Engineer: The surface our nanobody covers is a mostly helical patch of acyl carrier protein, where hydrophobic side chains lie beside acidic ones.

The target is: MASQLDFKELQELSAEILGIDPEQVQMDKSFQRDLAADSLDLVELIAAIEDKYDVELPDEELEKMKTIADLWKFLEQKTAERLEA

The starting binder is: DVQLVESGGGLVQAGGSLRVSCAASGRTSSVKTTGWFRQAPGKEREFVAAIAGGLGTTYYADSVKGRFTISRDSAKNTVYLQMNSLKPEDTAVYYCAASRSRLAVMRGRPSSYDYWGQGTQVTVSS

In silico complex, binder last:
């Protein structure tokens, strides 16, 4: 069964992977510029997101993702698609 | 469902350069990481370099850092390994491998890869 979408859960997972305080994980924050994620951190984070939310992030979508809001909108879209199925 | 074909191997003098290629075909959209491994006679297959899609993340074995560069041409479904400043100890069969997981880029282990090519021989003479 798919998890309900909860921003606090995304904050906690991202903070754990990136080694930062969950309160730093806010919609307007850039992974690299604001959260100081390096390329390996992002690989780990994306894999954890795919596993937790049972989604696949295509390379094309991932290339365009810069901020927490970008990731959140992708998750919202995938959750909405499941509810309408 | 994914086929990998290596090319570009050959004989080169120490200090020289060589580029090997890995062309992927089949269900290539499932490939998230492509890596190069090598195996010298009497040794276990060892990690050389890998690249993950989307982020372009690369990772290199310490023995090749600064000498080898991995790159990807998405339009051709081809990954390259540019090998510079070659040494006799770089002599090996070079294998291309692909994984459906981006995490394979940082693992450096054959068991993290789902698909394998046939290998291409690189020989570096002194």
């Amino acid at each position: 069964m798919a998890s309900q979408l909860d921003f606090k859960e995304l904050q906690e997972l991202s903070a754990e992977i990136l080694g930062i305080d969950p309160e730093q994980v806010q919609m307007d924050k850039s992974f690299q510029r604001d959260l100081a994620a390096d390329s390996l951190d992002l690989v780990e984070l994306i894999a954890a997101i795919e596993d937790k939310y049972d989604v696949e992030l295509p390379d094309e979508e991932l290339e365009k993702m810069k901020t927490i809001a970008d990731l959140w909108k992708f998750l919202e879209q995938k959750t909405a698609e499941r509810l309408e199925a | 469902d994914v086929q990998l074909v290596e090319s570009g191997g050959g004989l080169v003098q120490a200090g020289g350069s060589l580029r090997v290629s890995c062309a992927a075909s089949g269900r290539t959209s499932s490939v998230k990481t492509t890596g190069w491994f090598r195996q010298a006679p009497g040794k276990e297959r060892e990690f050389v370099a890998a690249i993950a899609g989307g982020l372009g993340t690369t990772y290199y074995a310490d023995s090749v850092k600064g000498r080898f560069t991995i790159s990807r041409d998405s339009a051709k479904n081809t990954v390259y390994l540019q090998m510079n400043s070659l040494k006799p100890e770089d002599t090996a069969v070079y294998y291309c491998a692909a994984s459906r997981s981006r995490l394979a880029v940082m693992r450096g282990r054959p068991s993290s890869y789902d698909y394998w090519g046939q290998g291409t021989q690189v020989t570096v003479s002194s």

How do they meet?

Analyst: The structures and binding changes here are all predictions, and none is a measurement. Numbering is sequential along each chain, not an antibody scheme. The binder's Leu55 and Thr57 in CDR2, with Leu103, Val105 and Met106 in CDR3, cover the area around target Leu40 and Val43. Binder Arg102 forms salt bridges with target Glu50 and Asp59, and binder Lys32 with target Glu56. Each variant is compared with the parent, the best design so far.

Engineer: True or false: A52T makes the nanobody a weaker binder.

Analyst: False, it is predicted to bind more strongly. In CDR2, Ala52 has no stable contact, while the larger threonine grazes target Val43. It may fill a little space, though so light a touch explains little. This variant becomes the parent.

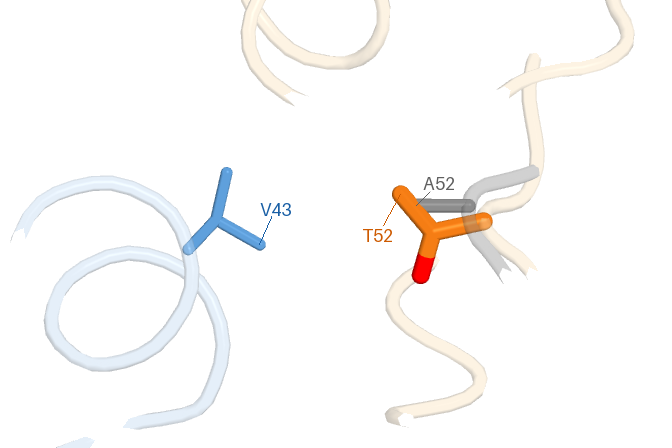
A52T beside target Val43, with the old side chain gray, the new one orange and target residues blue. The close-ups each come from a single predicted structure, whose polar contacts are dashed; the discussion ignores those that don't recur across predictions.

Engineer: Should the G53S/G54T variant bind worse than the parent?

Analyst: Yes, far worse in the prediction, with no reliable docked structure. These CDR2 glycines both brush target Asp59, and Gly54 also skims target Leu62 and Glu63. Side chains may crowd that approach or distort the loop, but I can't separate the two swaps. The parent stays.

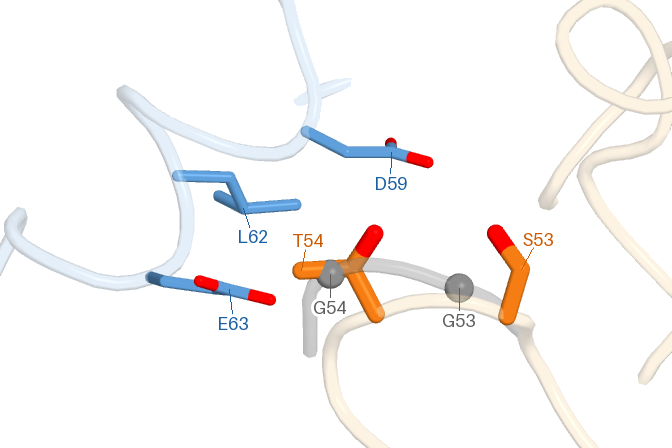
G53S/G54T with target Asp59, Leu62 and Glu63.

Engineer: Does L55Y/T57V show enhanced affinity over the parent?

Analyst: Yes, its computed affinity is enhanced. Leu55 lies against target Leu42, Val43 and Leu62; tyrosine contacts Ile46 and Leu62 and hydrogen-bonds to the backbone of target Met65. Val57 gives up threonine's hydrogen bonds to target Ser39 but still rests on Ser39, Leu40 and Val43. Binder Gly54 also gains a backbone hydrogen bond to target Asp59. An aromatic ring and a nonpolar valine plausibly suit this greasy area, and both are carried forward.

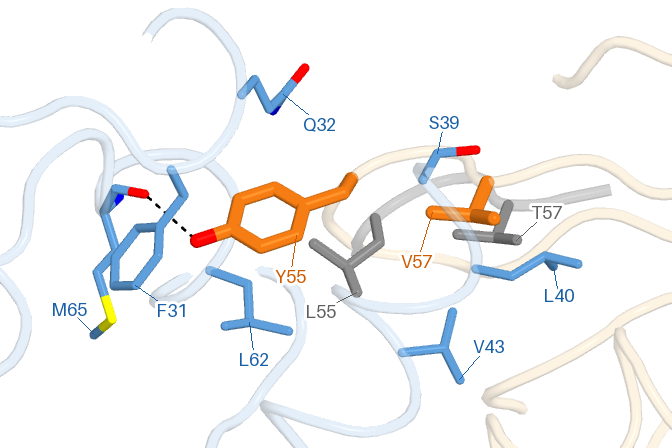
L55Y/T57V with target residues including Ser39, Leu40, Val43, Leu62 and Met65.

Engineer: Explain what K32R/R109G does to binding.

Analyst: It leaves predicted binding about the same. In this parent, CDR1's Lys32 only skims target Glu56, Pro58 and Asp59, whereas arginine forms a salt bridge with target Glu50. Position 109 in CDR3 has no lasting contact either way. The new bridge brings no evident net gain, and neither swap is kept.

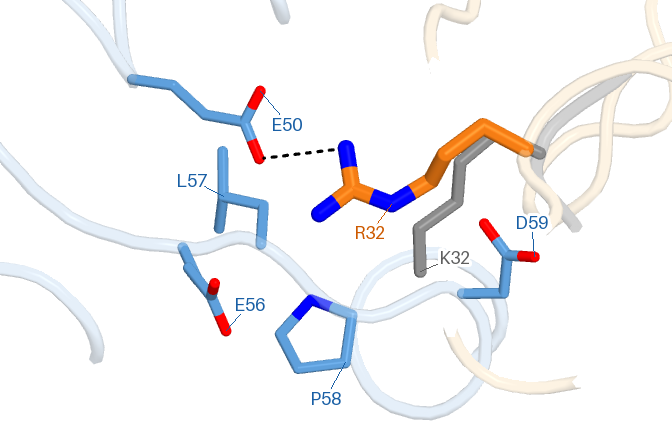
K32R with target Glu50, Glu56, Leu57, Pro58 and Asp59.

Engineer: True or false: S99A weakens binding.

Analyst: False; modelled binding barely shifts. Neither serine nor alanine at this CDR3 position holds a contact with the target, so the hydroxyl seems dispensable. The parent is unchanged.

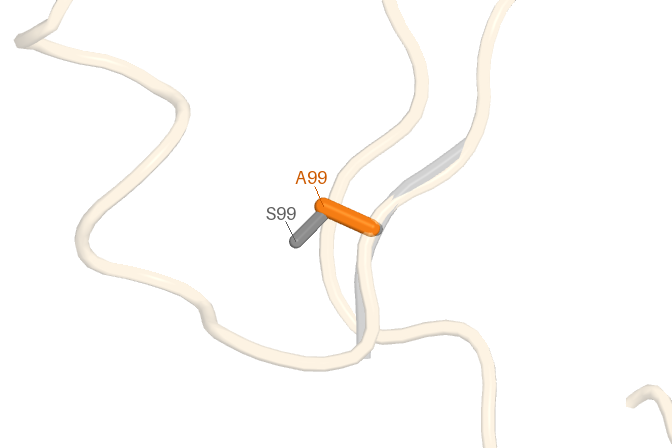
S99A, with no target residue near enough to be drawn.

Engineer: Would you expect G53R/R102N to bind worse than the parent?

Analyst: Yes, it is predicted to be much worse, and its placement becomes uncertain. Binder Arg102 bridges target Glu50 and Asp59, hydrogen-bonds to the Leu57 backbone and leans on Leu62. Asparagine lacks that reach and charge, while arginine adds bulk where Gly53 brushes target Asp59. Either could be responsible, and both are dropped.

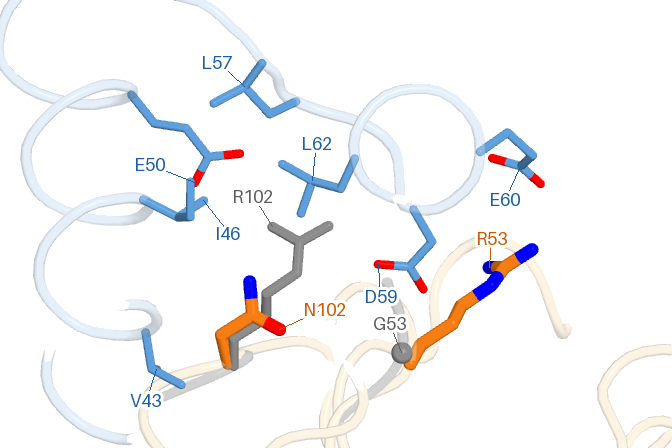
G53R/R102N overlaid on the parent's pose, with target residues including Glu50, Leu57, Asp59 and Leu62.

Engineer: Is affinity enhanced in K32R/Y55W/G108P?

Analyst: Yes, the prediction shows an enhancement. Trp55 keeps tyrosine's contacts with target Ile46, Leu62 and the Met65 backbone, and adds Phe31, Leu42 and a hydrogen bond to the Leu62 backbone. Arg32 again pairs with target Glu50, and position 108 in CDR3 stays out of contact. The larger ring filling a hydrophobic pocket is the likeliest explanation, though it isn't tested alone. All three swaps enter the parent.

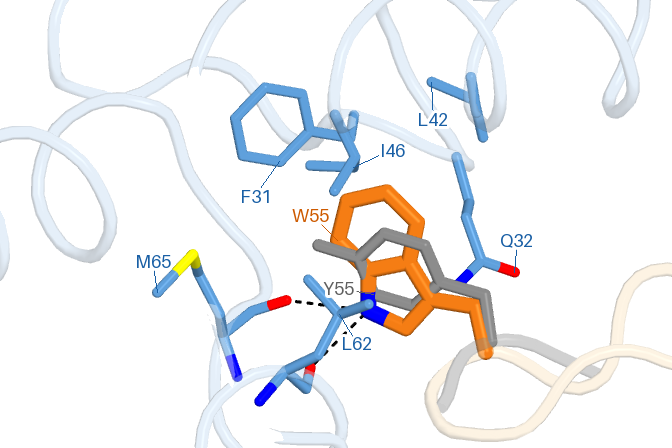
Y55W with target Phe31, Gln32, Leu42, Ile46, Leu62 and Met65.

Engineer: What does R32Q/G53A/L103P do to binding?

Analyst: It severely impairs predicted binding, leaving no dependable complex. Glutamine removes the charge that pairs with target Glu50, and alanine adds a methyl group at binder Gly53. Proline replaces the leucine covering target Val43, Glu44 and Ala47, and may also bend CDR3. The cause can't be narrowed down, and the parent stands.

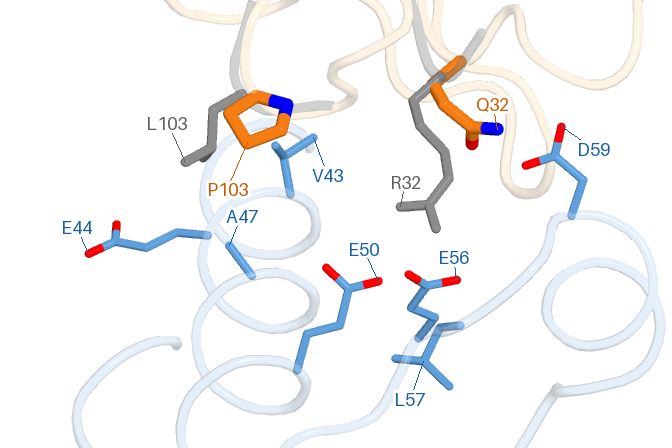
R32Q and L103P with target residues including Val43, Glu44, Ala47 and Glu50.

Engineer: True or false: R32W/W55D/M106Y makes a weaker binder.

Analyst: True, far weaker by prediction, with no trustworthy binding position. Aspartate puts a small, charged group where Trp55 fills the hydrophobic pocket, which looks costly. But the Arg32 salt bridge also goes, and a rigid ring replaces the flexible Met106 lying on target Leu40, Val43 and Glu44. None is adopted.

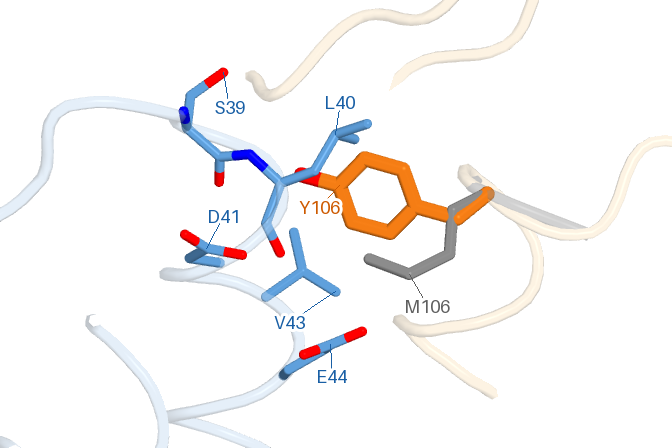
M106Y overlaid on the parent's pose, with target Ser39, Leu40, Asp41, Val43 and Glu44.

Engineer: Should G54E bind worse than the parent?

Analyst: Yes, it is expected to bind far worse, and it finds no convincing fit. Here a single swap is enough. The backbone of binder Gly54 hydrogen-bonds to target Asp59, so a side chain probably crowds a close approach or strains the loop. A negative charge near target Asp59 and Glu63 may add repulsion. Glycine stays.

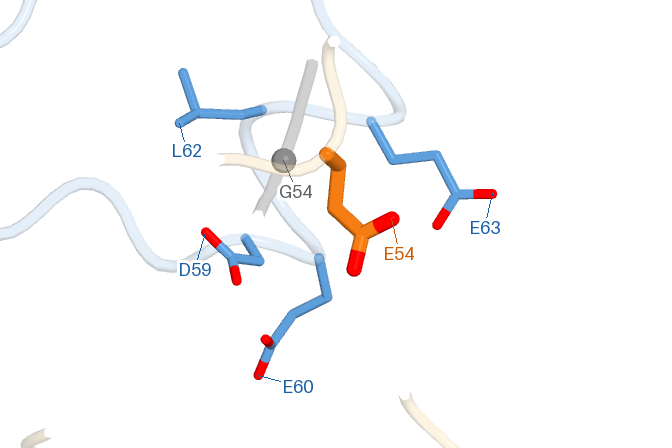
G54E with target Asp59, Glu60, Leu62 and Glu63.

Engineer: Does R32N/G54D improve affinity over the parent?

Analyst: No, computed affinity is greatly diminished, and the docking is again unreliable. Asn32 cannot form the salt bridge with target Glu50, and Asp54 places an acid where glycine's backbone meets target Asp59. That echoes G54E, though the asparagine may contribute. The parent remains.

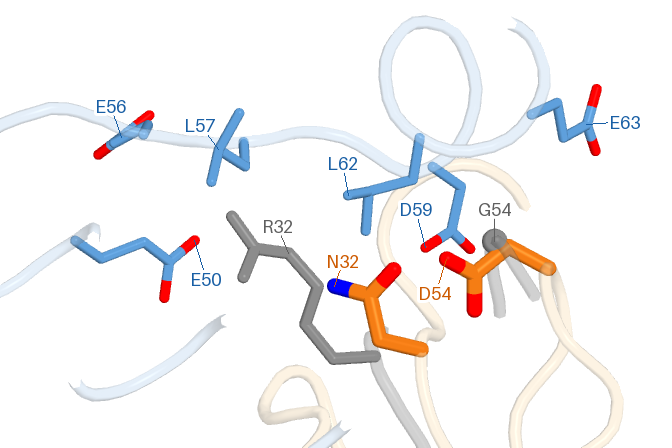
R32N/G54D with target residues including Glu50, Glu56, Asp59 and Glu63.

Engineer: Explain the effect of G53E/R102N.

Analyst: It badly impairs modelled binding, with no well-defined complex. The binder loses Arg102's bridges to target Glu50 and Asp59 and gains an acid next to Asp59. R102N has now fared poorly alongside either charge at position 53, but both variants also lose that glycine, so the causes remain entangled. Neither swap is kept.

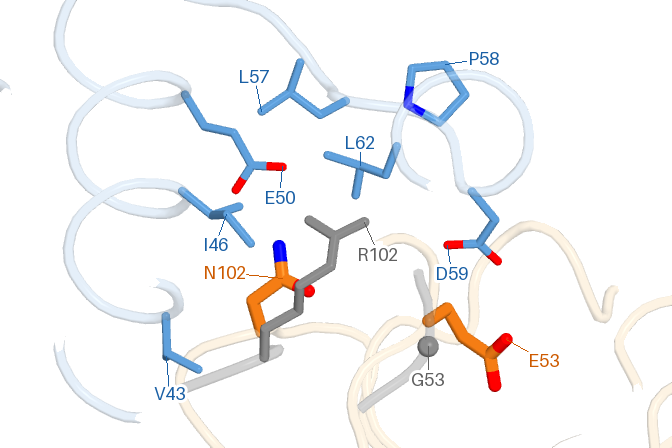
G53E/R102N with target residues including Glu50, Leu57, Asp59 and Leu62.

Engineer: True or false: T52I/L103Y weakens the binder's hold.

Analyst: False; predicted binding hardly moves. Ile52 grazes target Ile46 as well as Val43. Tyr103 keeps leucine's contacts with target Val43, Glu44 and Ala47 and adds a hydrogen bond to Glu44. Elsewhere, binder Ser74 gains a hydrogen bond to target Glu63, but the Arg32 bridge and Gly54 hydrogen bond disappear. Gains and losses may cancel, and the parent is retained.

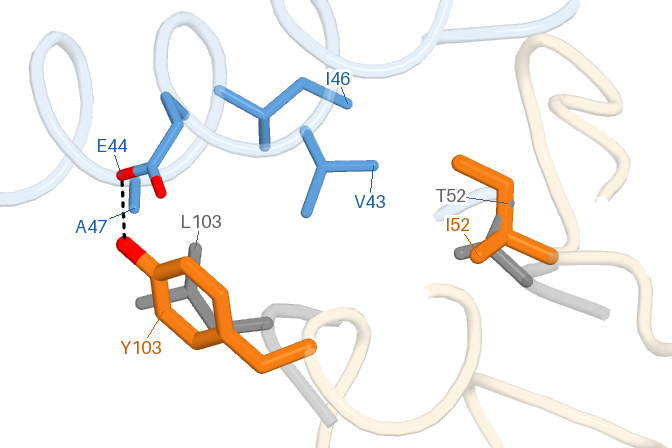
T52I/L103Y with target Val43, Glu44, Ile46 and Ala47.

Engineer: Is V31R/R102Y/V105M likely to bind worse than the parent?

Analyst: Yes, much worse as modelled. In CDR1, Val31 brushes target Asp59, and arginine there finds no regular partner. Met105 adds target Leu40 to valine's contact with Val43. Tyr102 touches target Ile46 and Leu62 and hydrogen-bonds to Asp59 and the Leu57 backbone, but both salt bridges are gone, as is binder Gly54's hydrogen bond. I suspect the lost charge at 102, without proof. The variant is set aside.

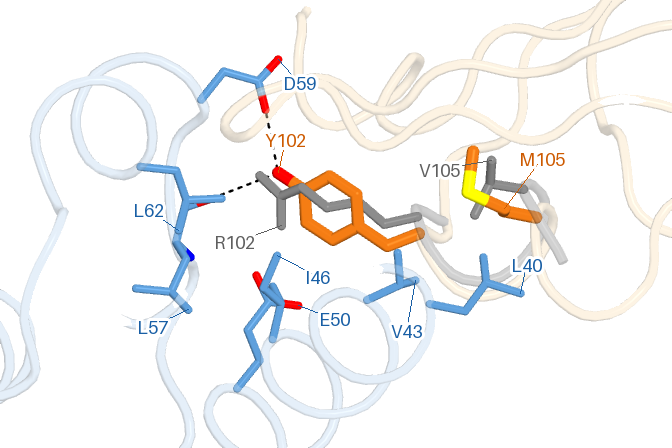
R102Y and V105M with target residues including Leu40, Val43, Glu50, Asp59 and Leu62.

Engineer: Does R32K/G54S/L103T show enhanced affinity?

Analyst: No, predicted affinity falls sharply. Lys32 pairs with target Glu56 instead of Glu50. Ser54 makes more contact than glycine, hydrogen-bonding to target Asp59 and pressing on Leu62, yet binder Trp55 loses its bond to the target's Met65 backbone. Thr103 only skims target Val43 and Ala47, where leucine sits snugly. A nudged CDR2 or thinner packing could explain the drop. The parent holds.

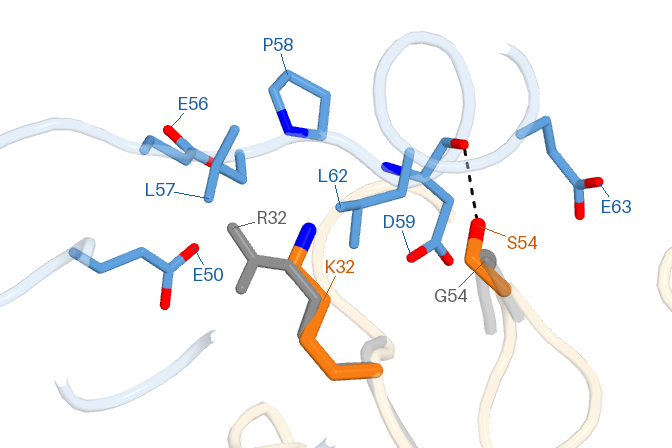
R32K and G54S with target residues including Glu50, Glu56, Asp59 and Leu62.

Engineer: What does R32K do by itself?

Analyst: It leaves expected binding essentially unchanged. The salt bridge moves from target Glu50 to Glu56, and binder Leu103 loses touch with target Val43. Either basic residue seems to serve, which points to G54S, L103T or both in the previous variant's decline. Arginine stays.

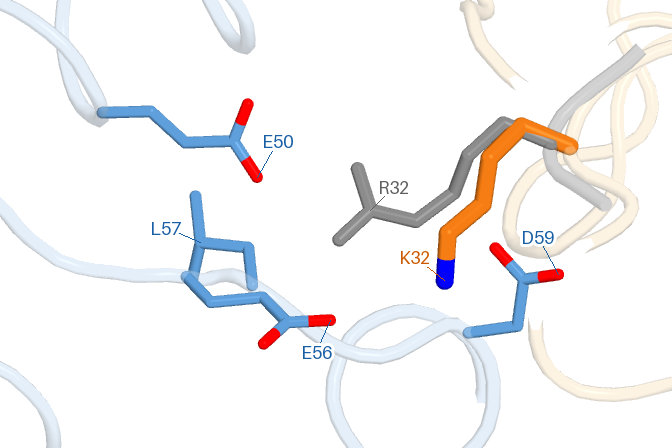
R32K with target Glu50, Glu56, Leu57 and Asp59.

Engineer: Which design is best overall?

Analyst: The one carrying K32R/A52T/L55W/T57V/G108P, which has a confidently modelled interface and is predicted to bind far better than the start.

Its sequence is: DVQLVESGGGLVQAGGSLRVSCAASGRTSSVRTTGWFRQAPGKEREFVAAITGGWGVTYYADSVKGRFTISRDSAKNTVYLQMNSLKPEDTAVYYCAASRSRLAVMRPRPSSYDYWGQGTQVTVSS

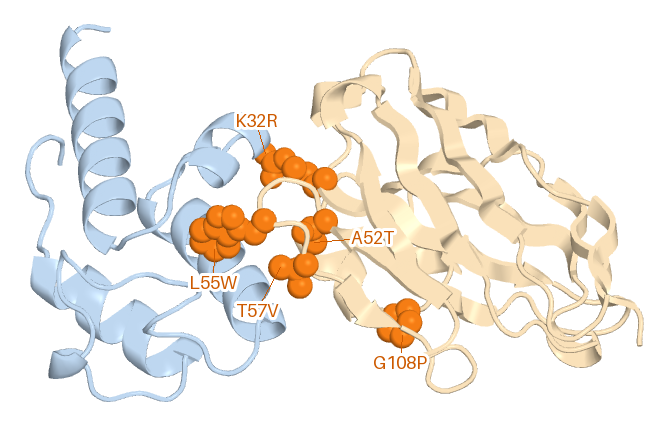
The whole final complex, with the target pale blue, the binder pale orange and side chains that differ from the start as orange spheres.

Engineer: So what does this target want from a binder?

Analyst: The predictions favor hydrophobic cover with positive charge at its edge. They favor a large aromatic at binder position 55, with tryptophan reaching target Phe31, Leu42, Ile46 and Leu62. The binder's Val57, Tyr59, Leu103, Val105 and Met106 cover the helix around target Leu40 and Val43. Threonine improves on alanine at 52, and isoleucine there appears tolerated together with tyrosine at 103.

For the acidic edge, they favor binder Arg102 between target Glu50 and Asp59, and either arginine or lysine at 32. The binder's framework Arg72 also pairs with target Glu63.

They disfavor replacing binder Gly54, Gly53 or Arg102, although only Gly54 is tested by a single swap. Variants with acids at binder positions 53 to 55, or with proline or threonine at 103, also fare poorly. An extra contact alone is no sign of better predicted binding, so keep CDR2's close approach, the hydrophobic packing and Arg102's salt bridges together.